Biochemist: The target is a putative peptidoglycan binding protein from Ruminococcus flavefaciens: MNNVIKRVSAFVMAFTLLGTGTVITKNILPKSDTTIVADAAVHPEYSNGYTPDDQEFWYGAPVGYENFYIGSYGTKVAWIQKAIKYLVGYPMPIDGSYGNQTYQAVSYFQKLVNTLMKKRGYYPFQPLTVDGVYGPNTHFAMKEMLKNGDKFGIQHCGW

The starting design is a 67-residue minibinder: MFEFDENGDLIKVEGASDEEIFSFVQTAVETLPEETAIRIFERLKEFNLDPMLLTGLYNLFLIEFGD

Structure prediction before any mutation:
Amino acid sequence: MNNVIKRVSAFVMAFTLLGTGTVITKNILPKSDTTIVADAAVHPEYSNGYTPDDQEFWYGAPVGYENFYIGSYGTKVAWIQKAIKYLVGYPMPIDGSYGNQTYQAVSYFQKLVNTLMKKRGYYPFQPLTVDGVYGPNTHFAMKEMLKNGDKFGIQHCGW
Amino acid sequence: MFEFDENGDLIKVEGASDEEIFSFVQTAVETLPEETAIRIFERLKEFNLDPMLLTGLYNLFLIEFGD
Repeated sequence: MNNVIKRVSAFVMAFTLLGTGTVITKNILPKSDTTIVADAAVHPEYSNGYTPDDQEFWYGAPVGYENFYIGSYGTKVAWIQKAIKYLVGYPMPIDGSYGNQTYQAVSYFQKLVNTLMKKRGYYPFQPLTVDGVYGPNTHFAMKEMLKNGDKFGIQHCGW
Repeated sequence: MFEFDENGDLIKVEGASDEEIFSFVQTAVETLPEETAIRIFERLKEFNLDPMLLTGLYNLFLIEFGD
């Protein structure tokens, strides 16, 4: 208890002492993201309404040879954003614009895939390069995660 | 808008978006000892956050701590 109180107090102090506690979150995150796109309406119930093998979900997915990176845009970028958000819970707008937030989301996905493969000892492909670039290897991993999520040990916290 | 009580326990996340909560926890798992970051996450679970956000937060812990 005393040790936990000291650790939390140090975190609060450090977060505040950066002089940027609230500012850090405001500077990194998009300001209040008021552009909730229609895609949020596509998932009527998070706990039961989403299926990765749904044909409607796969509509507009990238072709396996394509690369997406900062500056990319369009419906395939929106598909990437949707896949990461709804499969592995990265909160970002689905706006079809590959900016810093999408770069971070792709990096997060790449790290998570590598972590889950190592934890489960399940390697249907080589570990991904964590570079925030959505290329053919990352898309192959996404397809495998969507089809075989249980083999990777994907966990959903009550959805 | 994160509020902490006198004991350093998180008591409120009023006005924070899901993106802001995610970024806060991401900073916490990257900079704090695992035990301390877990305490923050356990407190957050008591706030009836969106289950998708909670999933994302859990995955941040997997990435950093490998559980």

Where do they meet?

Structural biologist: All structures and outcomes here are computed predictions, not assay measurements. The binder's Phe24, Ala28 and Leu32 gather around target Phe11, with Phe24 also reaching target Phe15. At another patch, binder Phe22 lies against target Tyr90, Pro91 and Tyr108. The binder's third helix adds Leu60 and Ile63 beside that same Tyr108, while its Asn59 hydrogen-bonds to target Tyr108 and the Val88 backbone.

Biochemist: What do R39G and I40T do together?

Structural biologist: They are predicted to diminish binding. In the binder's second helix, Arg39 grazes target Val4 and Ile40 has no stable contact; neither replacement engages the target. The binder shifts, and its Phe24 leaves target Phe15. Both substitutions could weaken the helix, but their effects can't be separated.

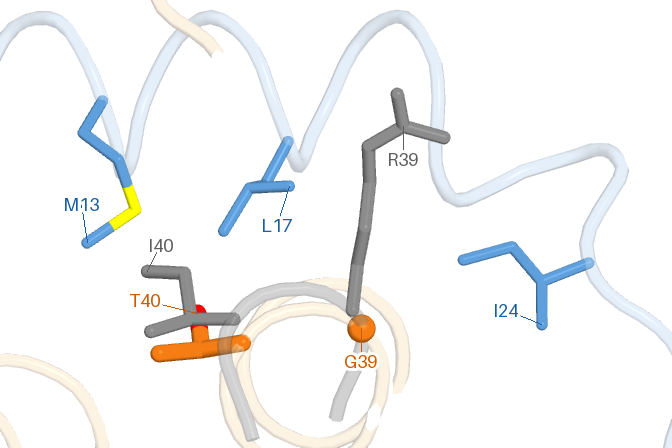
R39G and I40T near target Met13, Leu17 and Ile24, with old side chains gray, new ones orange and target residues blue. The close-ups each come from a single predicted structure, whose polar contacts are dashed; only those that persist from model to model count as bonds in the text.

Biochemist: What about L62F, in the third helix?

Structural biologist: It ranks lower than the starting design. Leucine only brushes target Leu112, Thr115, Leu116 and Lys119, whereas phenylalanine presses against Thr115, Leu116 and Lys119. The binder also moves, so closer local contact may come at the expense of the overall fit.

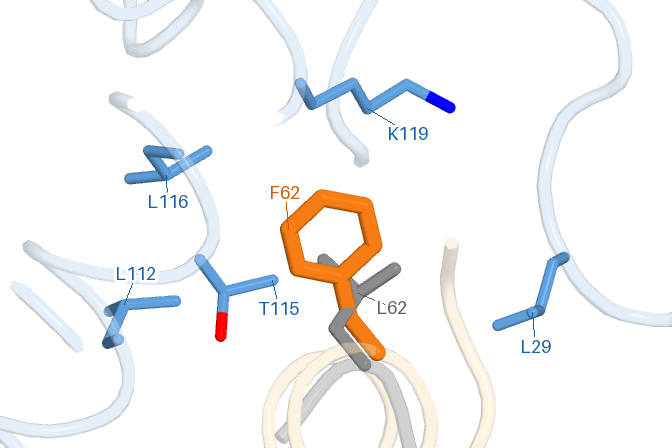
L62F beside target Leu112, Thr115, Leu116 and Lys119.

Biochemist: And L62Y?

Structural biologist: That gives a large predicted loss. Tyrosine rests against target Leu116 and Lys119, but the binder shifts and its Tyr58 loses target Gln155. The ring may be too bulky here, with the hydroxyl adding a polar group that is hard to accommodate.

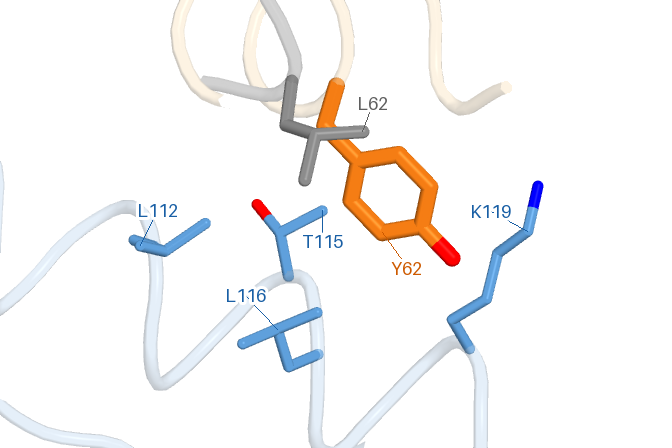
L62Y with target Leu112, Thr115, Leu116 and Lys119.

Biochemist: How does L62N fare?

Structural biologist: It is predicted to diminish binding. In an altered pose, asparagine trades leucine's light contacts for a hydrogen bond to target Lys119. That bond may not repay the cost of taking polar groups out of water.

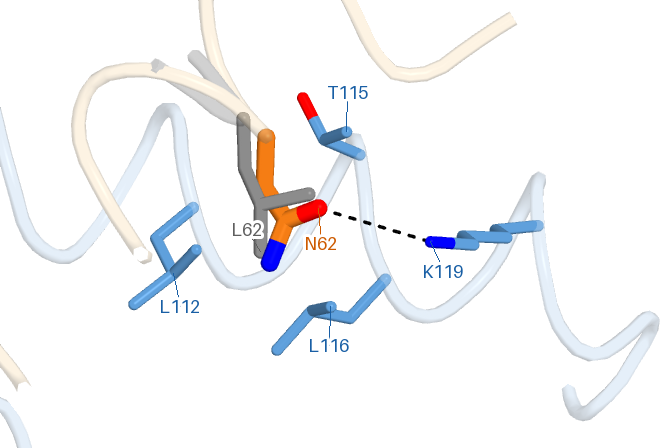
L62N near target Leu112, Thr115, Leu116 and Lys119.

Biochemist: What happens with S23T and N59I?

Structural biologist: The design ranks far lower, and it can't be placed reliably on the target. Binder Ser23, in the first helix, has no lasting contact, whereas Asn59 bonds to target Val88 and Tyr108. Isoleucine's side chain cannot form those hydrogen bonds, making N59I the likelier cause, though it isn't tested alone.

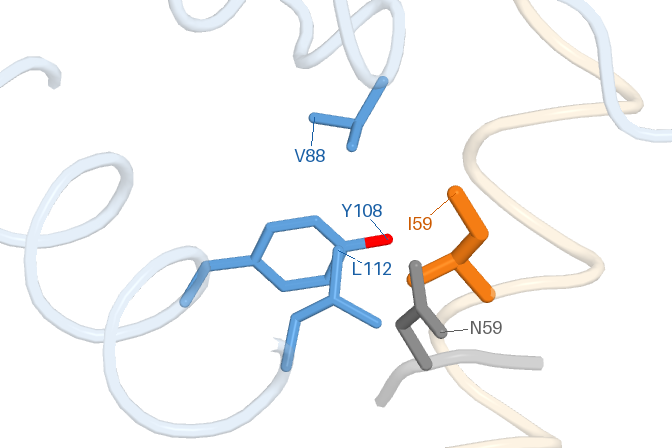
N59I with target Val88, Tyr108 and Leu112.

Biochemist: And L60F, one position along?

Structural biologist: The predicted loss is large. Phenylalanine contacts target Tyr108 as leucine does, but the binder moves and its Asn59 loses the hydrogen bond to that tyrosine. The larger ring plausibly disturbs the bond's geometry, and a new contact between binder Leu32 and target Val8 doesn't compensate.

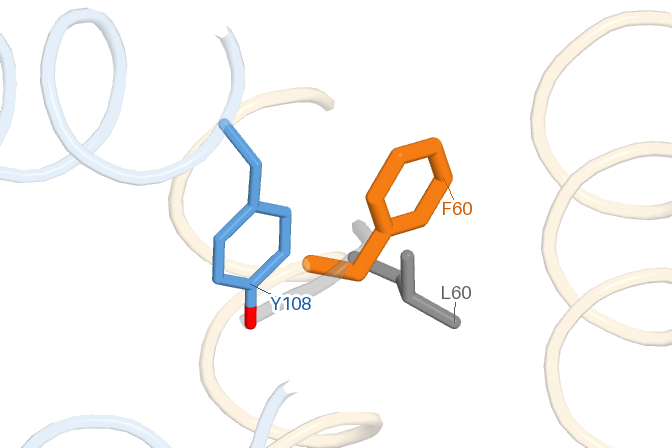
L60F beside target Tyr108.

Biochemist: What does L32F do in the loop after the first helix?

Structural biologist: Predicted binding is essentially unchanged, so the starting design remains the running best. Although the pose adjusts, either side chain lies against target Phe11, suggesting that both supply enough hydrophobic surface.

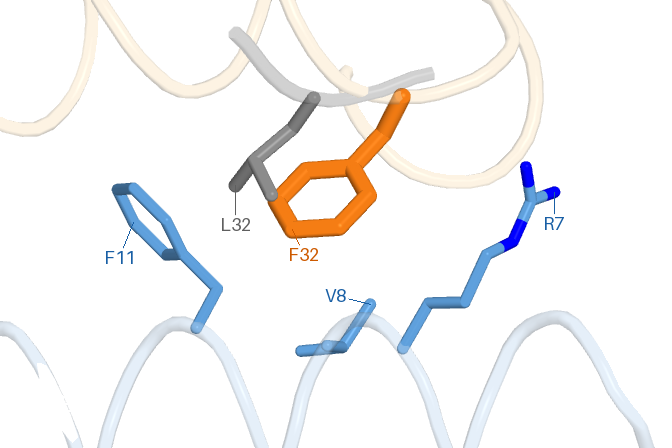
L32F near target Arg7, Val8 and Phe11.

Biochemist: How about N7I, in an earlier loop?

Structural biologist: It ranks lower. Asparagine and isoleucine both just skim target Ile5, so local contacts don't explain the result. The binder does shift, however, and its Asn59 no longer bonds to target Tyr108.

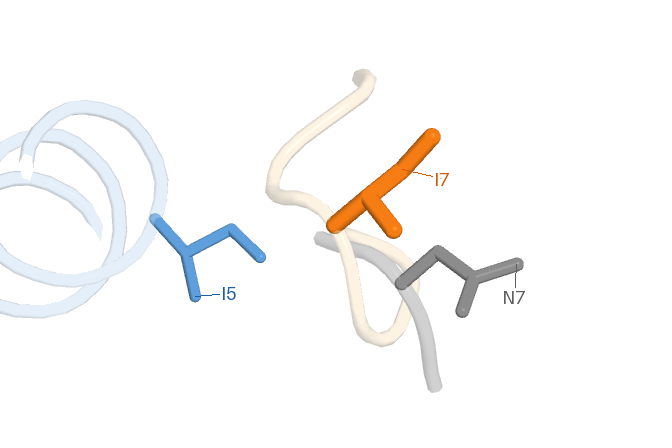
N7I beside target Ile5.

Biochemist: What about G56N, in the third helix?

Structural biologist: It is predicted to diminish binding sharply. Glycine sits in light contact with target Val88, Gly89 and Tyr108, and with asparagine no dependable pose emerges. There may be too little room for its side chain.

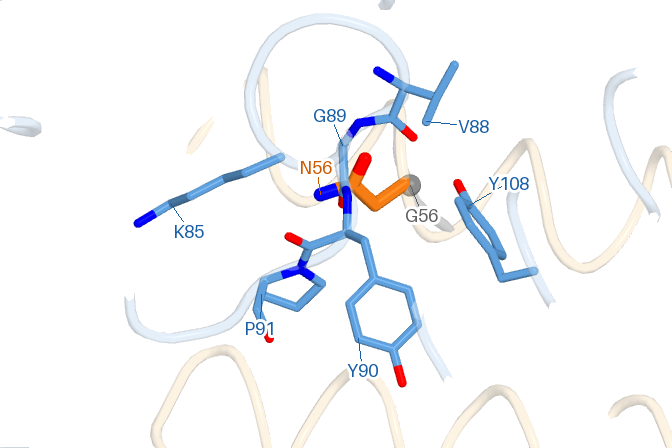
G56N laid onto the earlier pose, near target Val88, Gly89 and Tyr108.

Biochemist: And L32A?

Structural biologist: That brings a predicted loss. Alanine gives up leucine's contact with target Phe11, the binder moves, and its Phe24 separates from target Phe15. A methyl group seems too short to hold this loop against the hydrophobic patch.

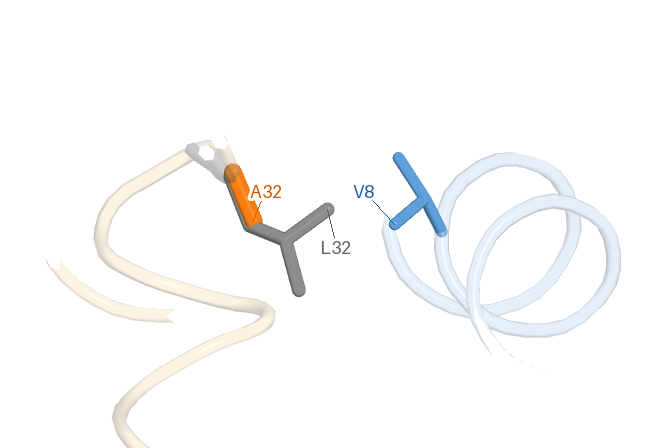
L32A near target Val8.

Biochemist: How does G56V compare with the running best?

Structural biologist: It ranks far lower. Glycine's close approach gives way to an uncertain placement. Valine is nonpolar, so crowding looks like a better explanation than polarity for the trouble at this position.

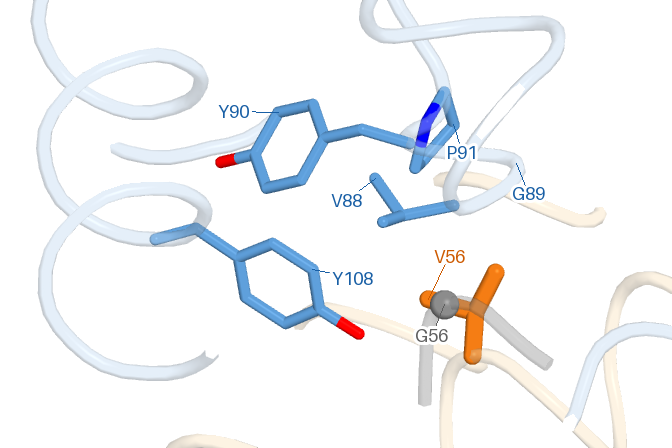
G56V with target Val88, Gly89, Tyr90, Pro91 and Tyr108.

Biochemist: And G56I?

Structural biologist: Again there is a large predicted loss, with no trustworthy pose. Isoleucine usually suits a helix better than glycine does, but lacking a side chain probably lets this helix lie close to target Val88 and Gly89.

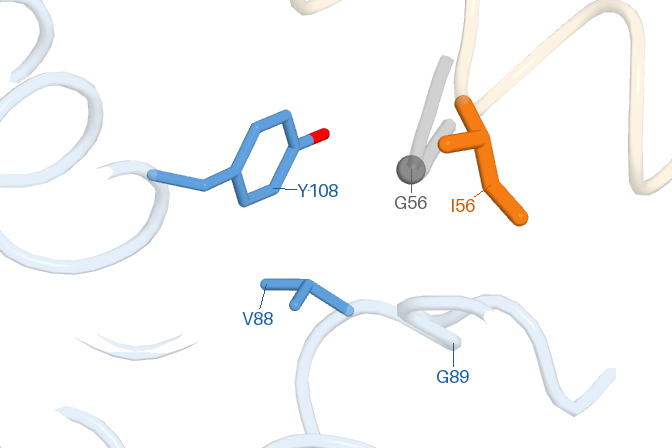
G56I beside target Val88, Gly89 and Tyr108.

Biochemist: What does I38R do in the second helix?

Structural biologist: It is predicted to boost binding, and this design becomes the running best. Neither isoleucine nor arginine keeps contact with the target, but the binder shifts and its Leu62 settles against target Thr115. The benefit appears indirect; a charged side chain may suit a position away from the interface.

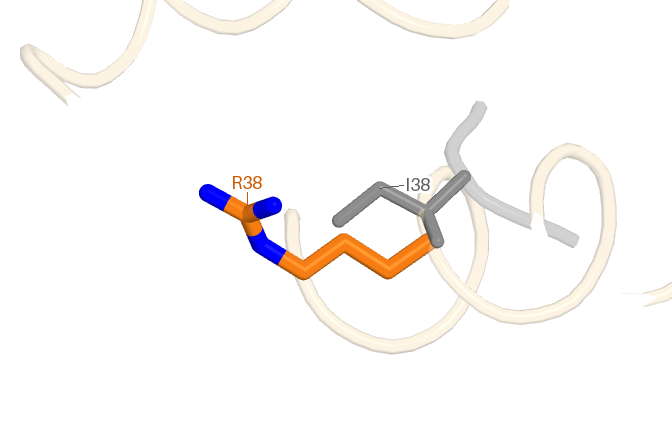
I38R, with no target residue close enough to be drawn.

Biochemist: With Arg38 carried forward, what about L60I and L62K?

Structural biologist: The pair ranks far lower. Binder Ile60 only grazes target Tyr108, and Lys62 loosens leucine's hold on target Thr115 and Leu116. Tyr108 now hydrogen-bonds to the binder's Gly56 backbone instead of Asn59. Branching near the backbone at 60, charge at 62, or both could be responsible.

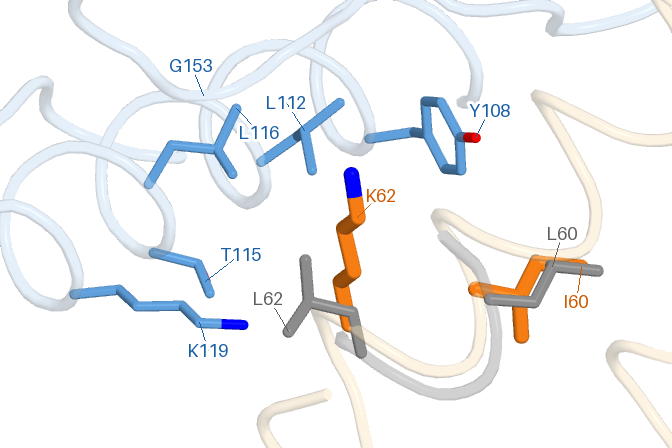
L60I and L62K near target Tyr108, Leu112, Thr115 and Leu116.

Biochemist: And F24L with E42D?

Structural biologist: They give a predicted gain, and both join Arg38 in the running best. Leu24, in the first helix, keeps phenylalanine's contacts with target Phe11 and Phe15, while second-helix position 42 has no stable contact either way. As the binder shifts, its Phe4 exchanges target Val8 for Phe11 and Phe15. Target Arg7 loses binder Pro33 but bonds to the binder's Thr31 backbone. The smaller leucine may make room for Phe4, though neither substitution can be credited alone.

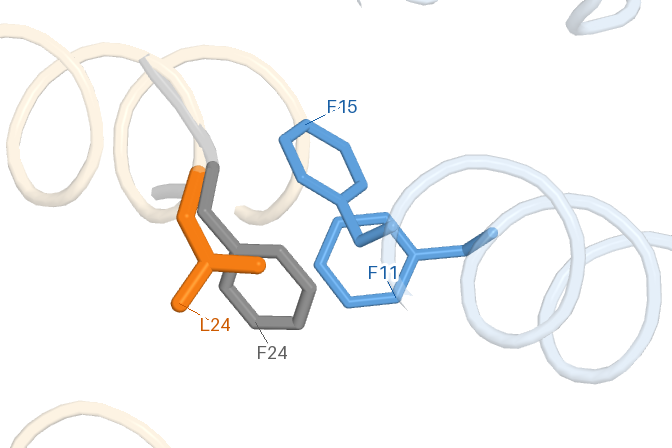
F24L beside target Phe11 and Phe15.

Biochemist: What happens with T55V and L62F?

Structural biologist: That design ranks lower than the running best. Replacing threonine's hydroxyl with a methyl, Val55 contacts target His156 instead of Cys157, while Phe62 extends leucine's contacts to target Leu112 and Lys119. Binder Glu19 gains a hydrogen bond to target Gln101, but binder Met52 loses target Lys85. The outcome agrees with L62F alone, leaving valine's effect unresolved.

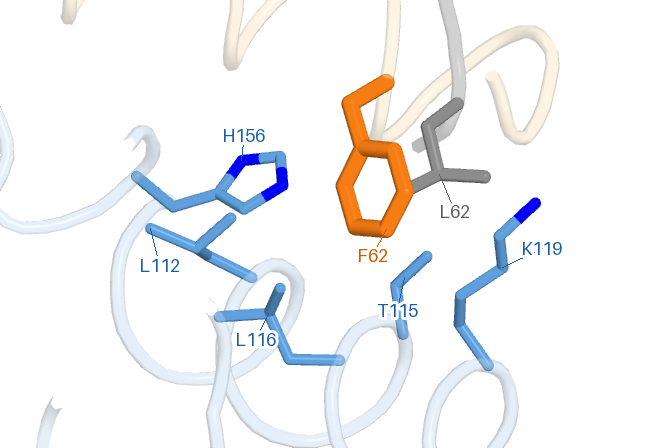
L62F with target Leu112, Thr115, Leu116, Lys119 and His156.

Biochemist: How does L32D fare?

Structural biologist: It is predicted to diminish binding. Leucine nestles among target Arg7, Val8 and Phe11, whereas aspartate merely brushes target Ser9. In the shifted pose, binder Leu62 gains target Leu112, but binder Phe4 and Leu24 lose target Phe11, and Phe4 also loses Phe15. A short, charged side chain seems poorly suited to this largely nonpolar surface.

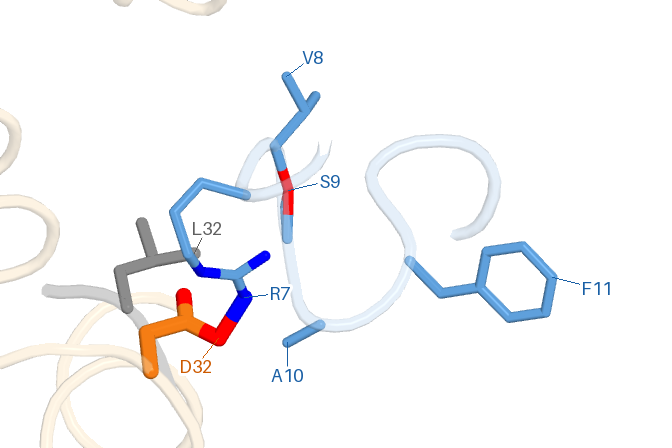
L32D near target Arg7, Val8, Ser9 and Phe11.

Biochemist: Which design ranks highest overall?

Structural biologist: The one carrying F24L, I38R and E42D, which ranks above the start and has a confidently predicted interface: MFEFDENGDLIKVEGASDEEIFSLVQTAVETLPEETARRIFDRLKEFNLDPMLLTGLYNLFLIEFGD

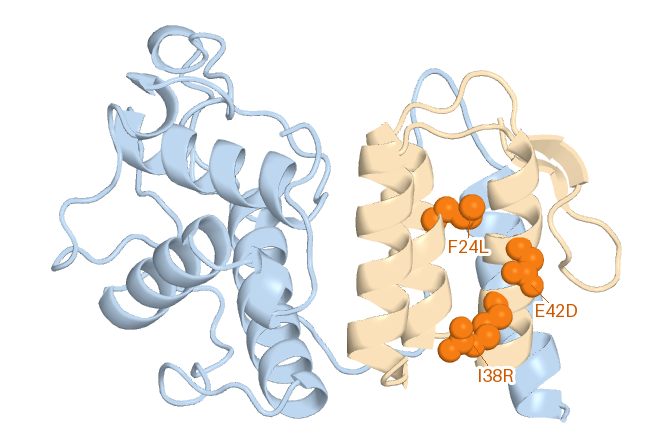
The final complex, with the target pale blue, the binder pale orange, and the F24L, I38R and E42D side chains as orange spheres.

Biochemist: So what does this target want from a binder?

Structural biologist: The predictions favor hydrophobic cover for target Phe11 and Phe15, supplied by binder Phe4 and Leu24, with a sizeable nonpolar residue such as leucine or phenylalanine at 32. Around target Tyr108, they favor binder Gly56 for close approach, Asn59 for hydrogen bonds and Leu60 alongside; Phe22 and Ile63 also line this patch, though neither is varied. Leucine is the preferred residue among those tried at 62, and arginine is favored over isoleucine at 38, away from the interface. The predictions argue against added bulk at 56, aromatic rings at 60 or 62, polar replacements at 62, and alanine or aspartate at 32.